The target is the ribosomal silencing factor RsfS from Chloroflexota: MLTGIEISRYIANLALLKDADDIVVFDMRPVVSFTDYFVIMTAETTRQANAIADDIKSKLKQKDVKLYSKQGNFNGGWVVLDYSFIMIHIFGESQRKYYNLEGFWKESIEVLRIQ

Our starting design is a 68-residue minibinder: RLSEAEREVRVQQMAEVVEAGEKAGYSEEDITDIIRGIFGYEFDEEDPEDEAEFRRVVEEAREIVRRR

Folding the sequences together gives this model.
Amino acid sequence: MLTGIEISRYIANLALLKDADDIVVFDMRPVVSFTDYFVIMTAETTRQANAIADDIKSKLKQKDVKLYSKQGNFNGGWVVLDYSFIMIHIFGESQRKYYNLEGFWKESIEVLRIQ
Amino acid sequence: RLSEAEREVRVQQMAEVVEAGEKAGYSEEDITDIIRGIFGYEFDEEDPEDEAEFRRVVEEAREIVRRR
């Protein structure tokens, strides 16, 4: 059985292969009760964001990792894939800078950064 | 749709976000947007009844933080 951090690293690598930018994994357990990890990344276009999301969904389904929900859409610059123990945030550049989730929870622990 | 038990849990989880956002100096509007980004899957914002319920749950979360 893969751990939450192992799956989070796997997600980060999938996103990298789809050219997502500035991929970060945070351990959220010290700061919230509703999830264990955030995986945050930037996509430049709706097509790229959808390609990233679809690949993650397909690959995690193959590993029997259940998607609980998807919220938002990339036209709004922010999509969330909720796997319960992991929440994946696919942002456009401006929305990522505006909401600054990394700064919102300053006491979260950065466990991986690509770029 | 949330069950009543799920709703109670979500109110507490949203209160965690409200408290964190207020401590980080975020506006009420931005905190609500963040809550919608994270928890909005349970509420269809195009459905007026769901939108009204979302707003009630968020306000309950704010009340919890105010009483702390």

The site on the target includes helical residues Y98, Y99, L101 and F104, loop residues V32, S33, F34 and W105, and a strand surface bearing S69, Q71, W78 and M87. The binder meets it with two helices and the loop between them. Every structure and outcome here is computed, and none has been checked by experiment. Each design is built on the current lead, the best so far, and compared with it.

## Design 1

V17→W with G21→V is predicted to destabilize the complex severely. In the binder's first helix, V17 lies against target F34, F104 and W105. The tryptophan instead reaches target Q71 and H89, while V21 presses on target F104. The pose shifts and binder E16 loses its hydrogen bonds to target S33, suggesting too much added bulk.

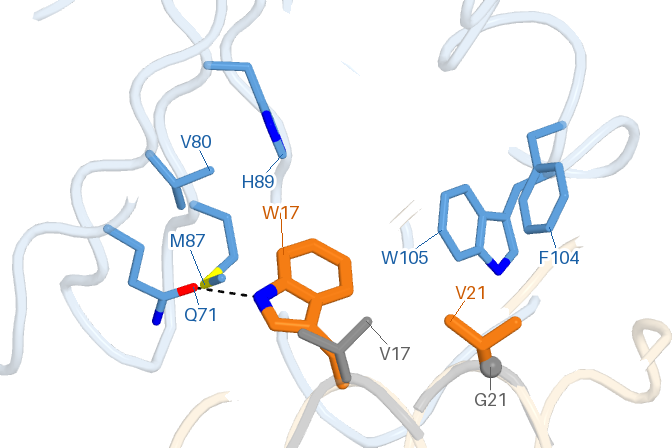
V17→W and G21→V near target Q71, H89 and F104, with the old binder overlaid on the new pose, old side chains gray, new ones orange and target residues blue. Only one of the repeated predictions is pictured each time, with dashes for its possible hydrogen bonds; the text counts only contacts that most of the models share.

## Design 2

Together, A20→L, D30→G and Y41→L are expected to reduce affinity sharply. L20 keeps alanine's partners, target F104 and W105, but nearby binder V17 loses contact with target F34 and W105. In the second helix, glycine gives up the hydrogen bond to target Y98, and L41 leaves target S69 for V80 and D82. Any of these could contribute.

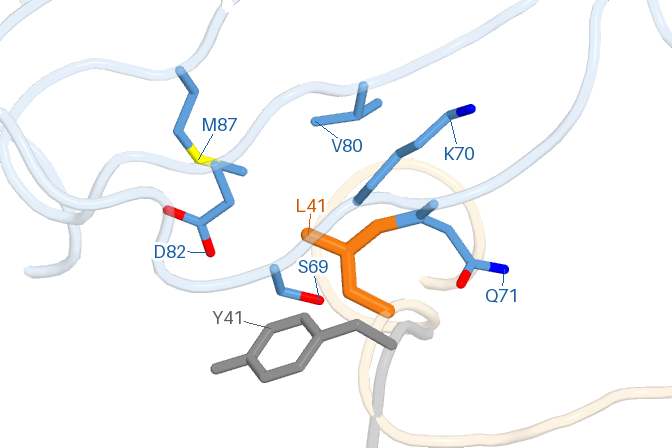
Y41→L beside target S69, Q71, V80 and D82.

## Design 3

Next come I34→L and I38→Y, which are predicted to diminish binding. L34 adds target W78 to isoleucine's partners. Y38 spreads across target F38, W78 and H89 and hydrogen-bonds to W105, although its backbone bond to Q71 goes. The longer contact list does not explain the decline.

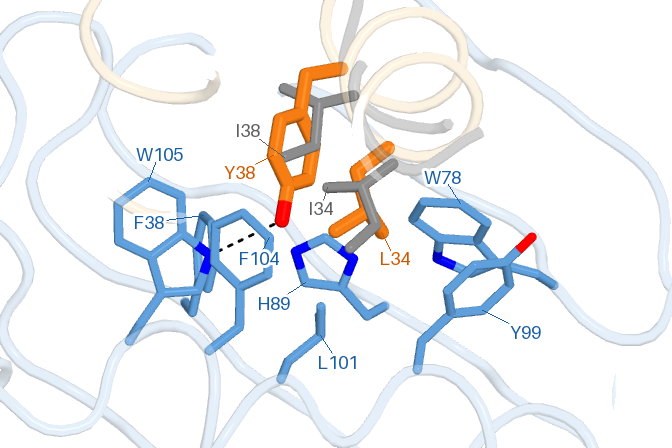
I38→Y and I34→L among target F38, W78, H89 and W105.

## Design 4

With Q13→R and D33→E, predicted binding is essentially unchanged. Arginine rests on target F34 as glutamine does, and glutamate stays against target Y99 without aspartate's hydrogen bond. That bond may be dispensable. The starting design remains the current lead.

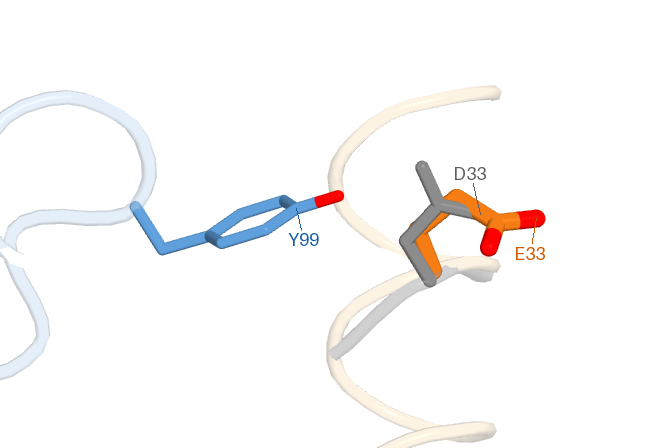
D33→E next to target Y99.

## Design 5

The combination of A24→L, Y26→Q and I38→L is predicted to destabilize the complex. L24 gains contact with target F104, and L38 preserves isoleucine's interactions. In the binder's loop, however, glutamine loses tyrosine's packing on target Y99 and its hydrogen bonds to the target backbone. Binder D33 also lets go of Y99, so the missing ring is a plausible cause.

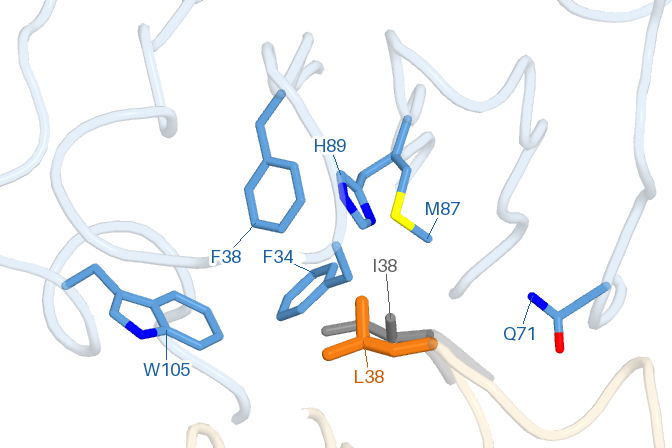
I38→L near target F34, Q71 and M87.

## Design 6

For Y26→W, I38→N and Y41→T, we expect a steep reduction in affinity. The original residues touch target Y99 and F104, F34 and M87, and S69 and Q71, respectively. With all three patches altered, the binder cannot be placed reliably, leaving no new contacts to interpret.

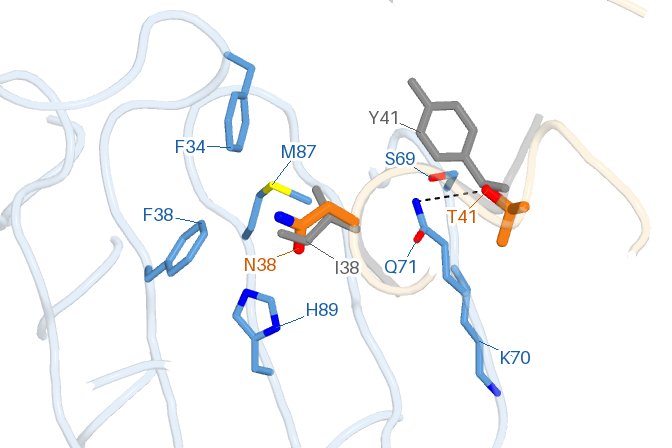
I38→N and Y41→T with target F34, S69, Q71 and M87.

## Design 7

A20→P, I34→V and F39→Y are predicted to diminish binding greatly. Each new residue keeps its predecessor's target partners, so the contacts offer little explanation. Proline may strain the first helix, since it lacks the backbone NH that a helical hydrogen bond needs.

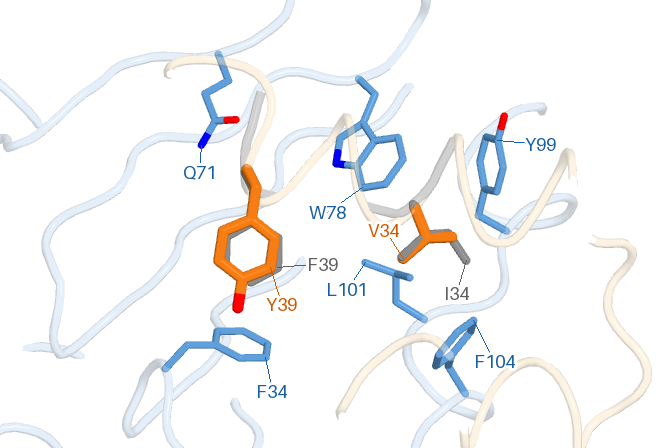
I34→V and F39→Y near target F34, Y99, L101 and F104.

## Design 8

Combining Y26→A, G40→A and Y41→F is predicted to destabilize the complex substantially. Where tyrosine covers target Y99 and F104, A26 only grazes F104. F41 keeps target S69 but loses Q71, and position 40 remains marginal. Stripping the loop of its ring may again be costly.

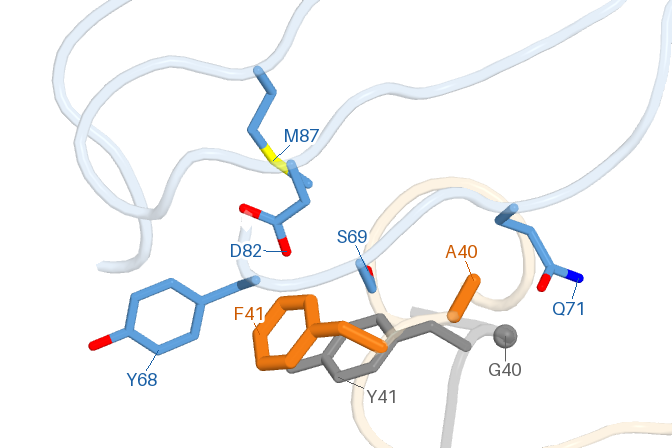
Y41→F and G40→A beside target Y68, S69 and Q71.

## Design 9

Here E16→K, I34→M and Y41→V bring a large drop in expected affinity. No dependable pose emerges. In the current lead, E16 hydrogen-bonds to both the side chain and backbone of target S33. Lysine cannot accept hydrogen bonds as a carboxylate does, though either accompanying mutation could also matter.

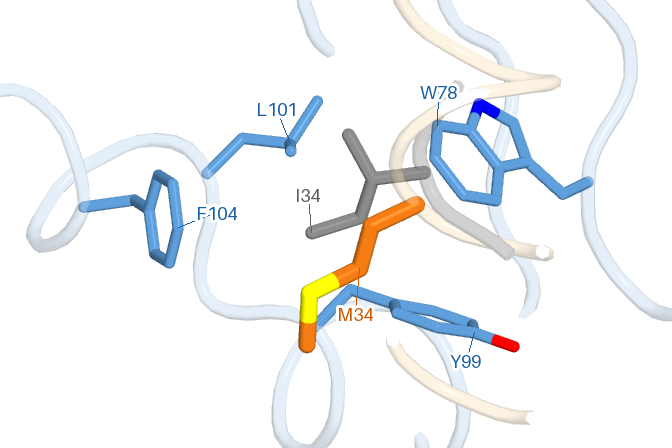
I34→M with target W78, Y99, L101 and F104.

## Design 10

E16→K, Y26→F and D30→F are predicted to diminish binding drastically. The binder adopts another pose: K16 sits on target F104, away from S33, and both phenylalanines move from the target's helical patch to Q71 and V80. Losing the polar contacts of binder E16 and D30 may allow this rearrangement, which tells us little about F26 in the original pose.

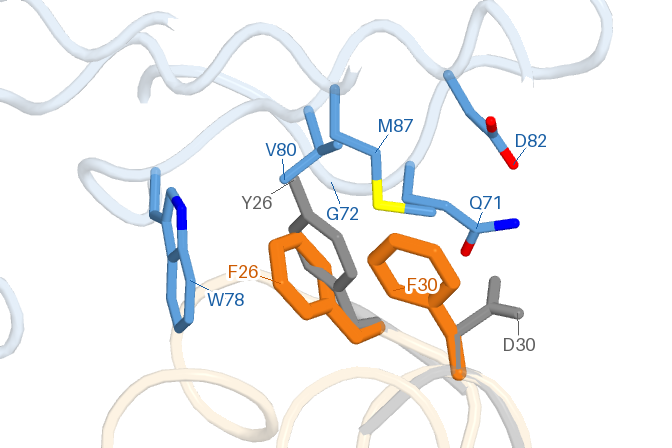
Y26→F and D30→F near target Q71, W78 and V80, with the old binder overlaid on the new pose.

## Design 11

The pair A24→M and D33→H is expected to reduce affinity. Methionine reaches target F104 and K106, where alanine hardly makes contact. Histidine retains the hydrogen bond to target Y99 and adds packing on W78. These gains leave the result unexplained.

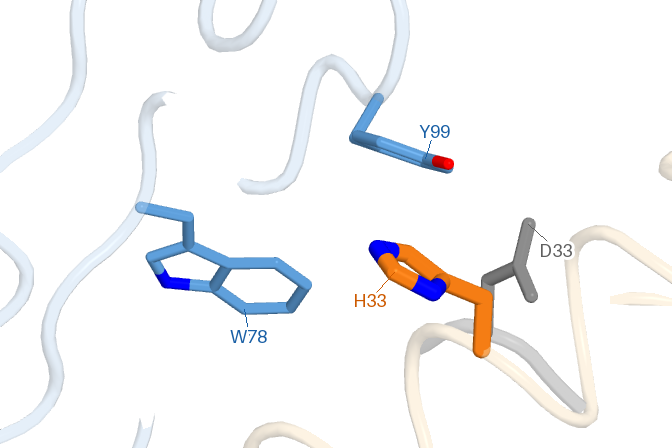
D33→H beside target W78 and Y99.

## Design 12

Y26→F with G37→A is predicted to stabilize the complex, and this becomes the current lead. Phenylalanine gives up tyrosine's hydrogen bonds but lies along target Y99, N100, G103 and F104. Binder A24 and I31 now pack on F104 too.

In the second helix, G37 only brushes the target, whereas A37 packs on W78 and makes a backbone hydrogen bond to Q71. Alanine also favors a helix more than glycine does. A snugger nonpolar fit is a reasonable inference, but we cannot divide the credit between the mutations.

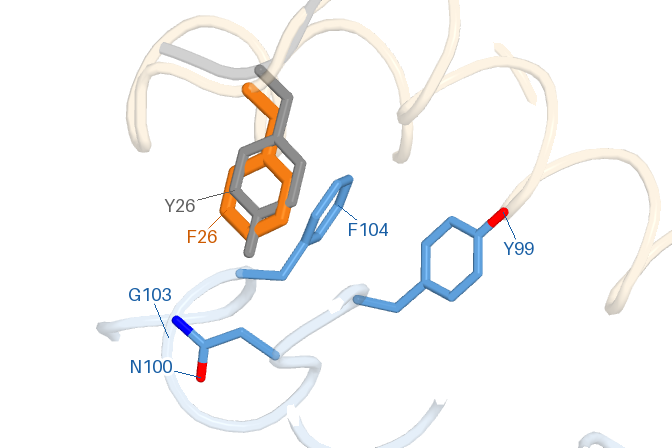
Y26→F against target Y99, N100, G103 and F104.

## Design 13

On this new background, E16→D, G21→A and Y41→D are predicted to destabilize the complex heavily. The pose is too uncertain to read. D16 keeps the charge but may be too short to reach target S33, and D41 could bring a negative charge close to target D82.

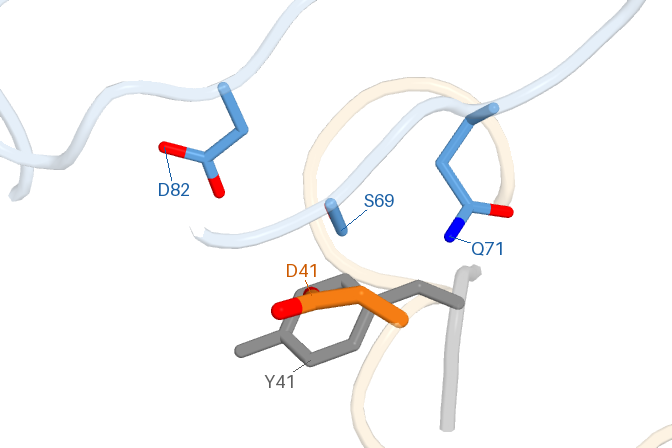
Y41→D with target S69, Q71 and D82.

## Design 14

Q13→Y and D33→E leave expected affinity about where it is. Tyrosine keeps glutamine's contact with target F34 and adds S33, while glutamate again touches target Y99 without a hydrogen bond. Both binder positions appear to have some latitude, and neither mutation is kept.

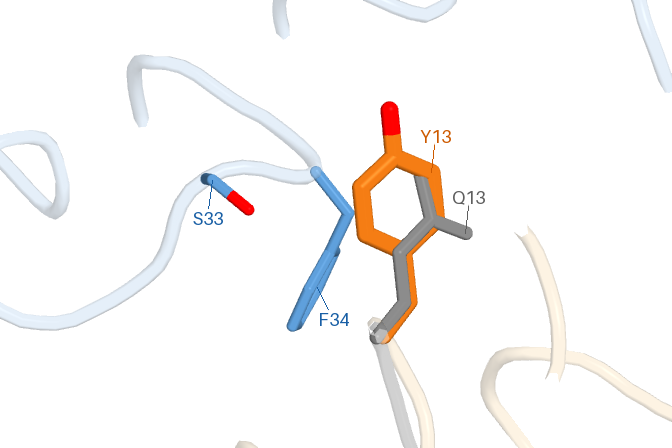
Q13→Y beside target S33 and F34.

## Design 15

Introducing D30→N and F39→Y is predicted to diminish binding. Asparagine preserves the hydrogen bond to target Y98, and tyrosine still meets target F34. The losses appear in the first helix, where binder Q13 and V17 leave target F34 and A20 leaves W105. Perhaps the added hydroxyl disturbs the packing around F34, though the lost charge could matter too.

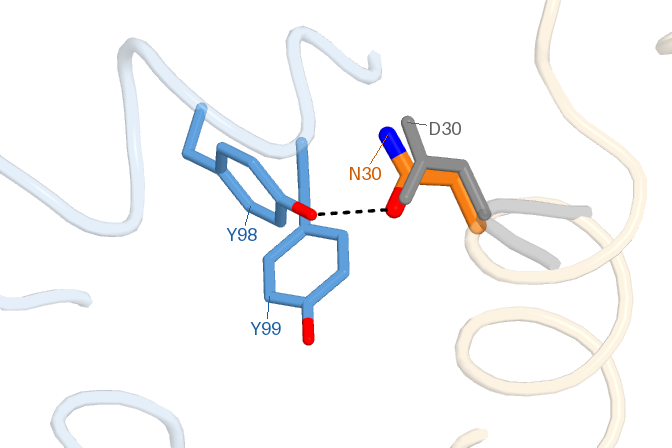
D30→N next to target Y98 and Y99.

## Design 16

With Q13→Y, F26→K and G40→N, the complex is predicted to be destabilized. Y13 adds target S33 as before. Lysine hydrogen-bonds to the backbone of target Y98 and Y99 but drops phenylalanine's packing on N100 and G103, and binder V17 and I31 lose target F104. N40 also forfeits glycine's backbone bond to target Q71. New hydrogen bonds apparently do not offset these losses.

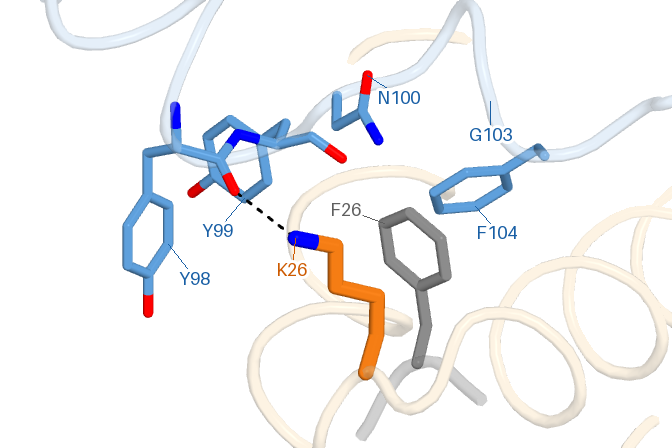
F26→K among target Y98, Y99, G103 and F104.

## Design 17

K23→R, I38→T and Y41→S are predicted to boost binding, and all three pass into the current lead. K23 has no consistent partner, but arginine forms a salt bridge with target E107. T38 retains isoleucine's packing on target F34 and M87 while losing W105 and the backbone bond to Q71. S41 replaces ring packing with a hydrogen bond to target S69 and keeps its own backbone bond to Q71.

Well-matched polar groups at the edges of the site may explain the gain, although no mutation is tested alone.

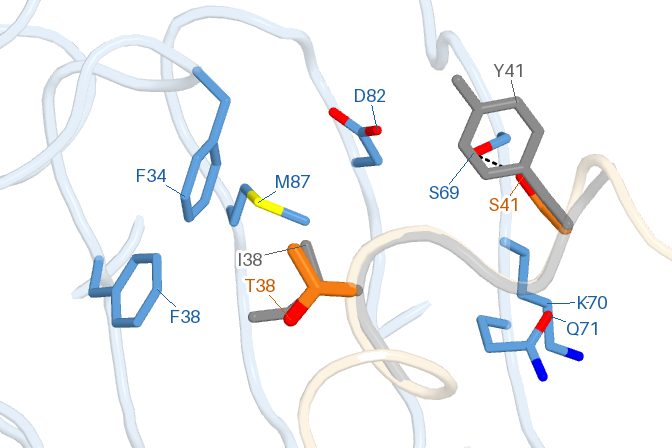
I38→T and Y41→S near target F34, S69, Q71 and M87.

## Design 18

We expect I34→V, R36→K and E42→R to reduce affinity. Binder I34 touches target W78, Y99, L101 and F104, whereas the shorter valine reaches only F104. Position 36 still just skims target Q71, and R42 keeps glutamate's hydrogen bond to target Y68. The lost nonpolar packing is the likeliest explanation.

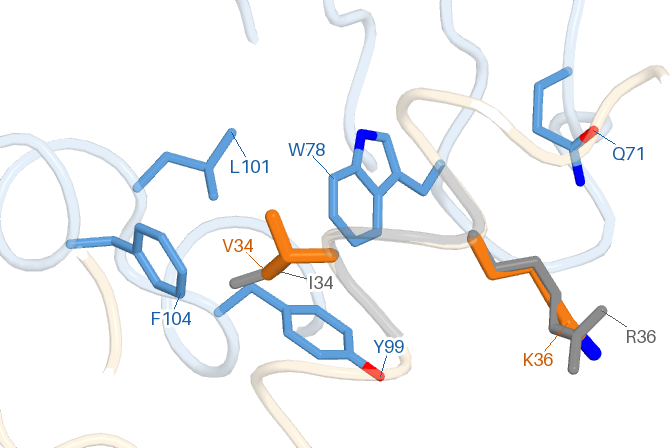
I34→V and R36→K near target Q71, W78, Y99, L101 and F104.

## Design 19

E16→K, F39→P and E42→F are predicted to destabilize the complex profoundly. No trustworthy pose results. The mutations remove the side chains that hydrogen-bond to target S33 and Y68, and put a helix-breaking proline where a ring lies against target F34.

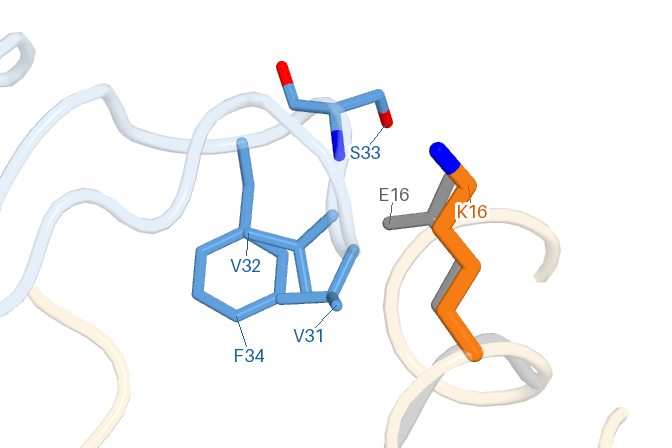
E16→K beside target V32, S33 and F34, with the variant overlaid on the earlier pose.

## What the target wants

Design 17 is the best overall, carrying K23→R, Y26→F, G37→A, I38→T and Y41→S. Its modelled interface is confident, and it is expected to enhance affinity over the start.

Its sequence is: RLSEAEREVRVQQMAEVVEAGERAGFSEEDITDIIRATFGSEFDEEDPEDEAEFRRVVEEAREIVRRR

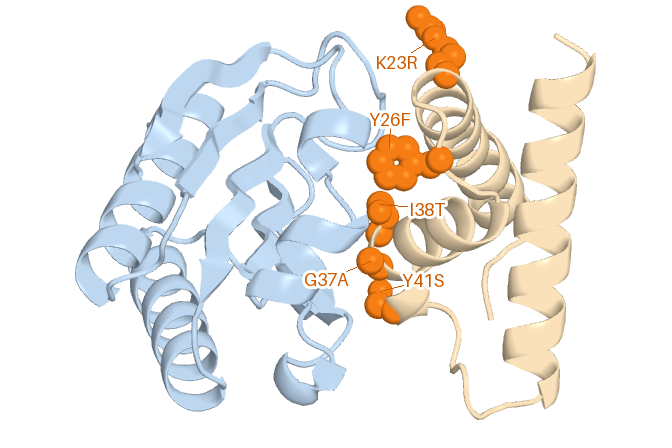
The whole final complex, with the target pale blue, the binder pale orange and side chains that differ from the start as orange spheres.

The predictions favor a closely fitted nonpolar center. Binder V17, A20, A24, F26, I31 and I34 gather around target F104, A37 meets target W78, and T38 and F39 cover target F34. They favor phenylalanine at binder position 26 and isoleucine at 34, where every design with a replacement falls behind.

Around that center, they favor specific polar partners: binder E16 for target S33, D30 for target Y98, R23 for target E107 and S41 for target S69. Every design altering E16 fares far worse, as does every replacement of Y41 except serine. Binder position 13 tolerates arginine or tyrosine, and 33 tolerates glutamate.

Because the mutations always come in groups, these preferences remain inferences. The predictions argue against extra bulk at binder positions 17, 20, 21 and 24, proline in either helix, tyrosine at 39 and loss of the ring at 26. They favor side chains that fit this surface closely over ones that simply touch more of it.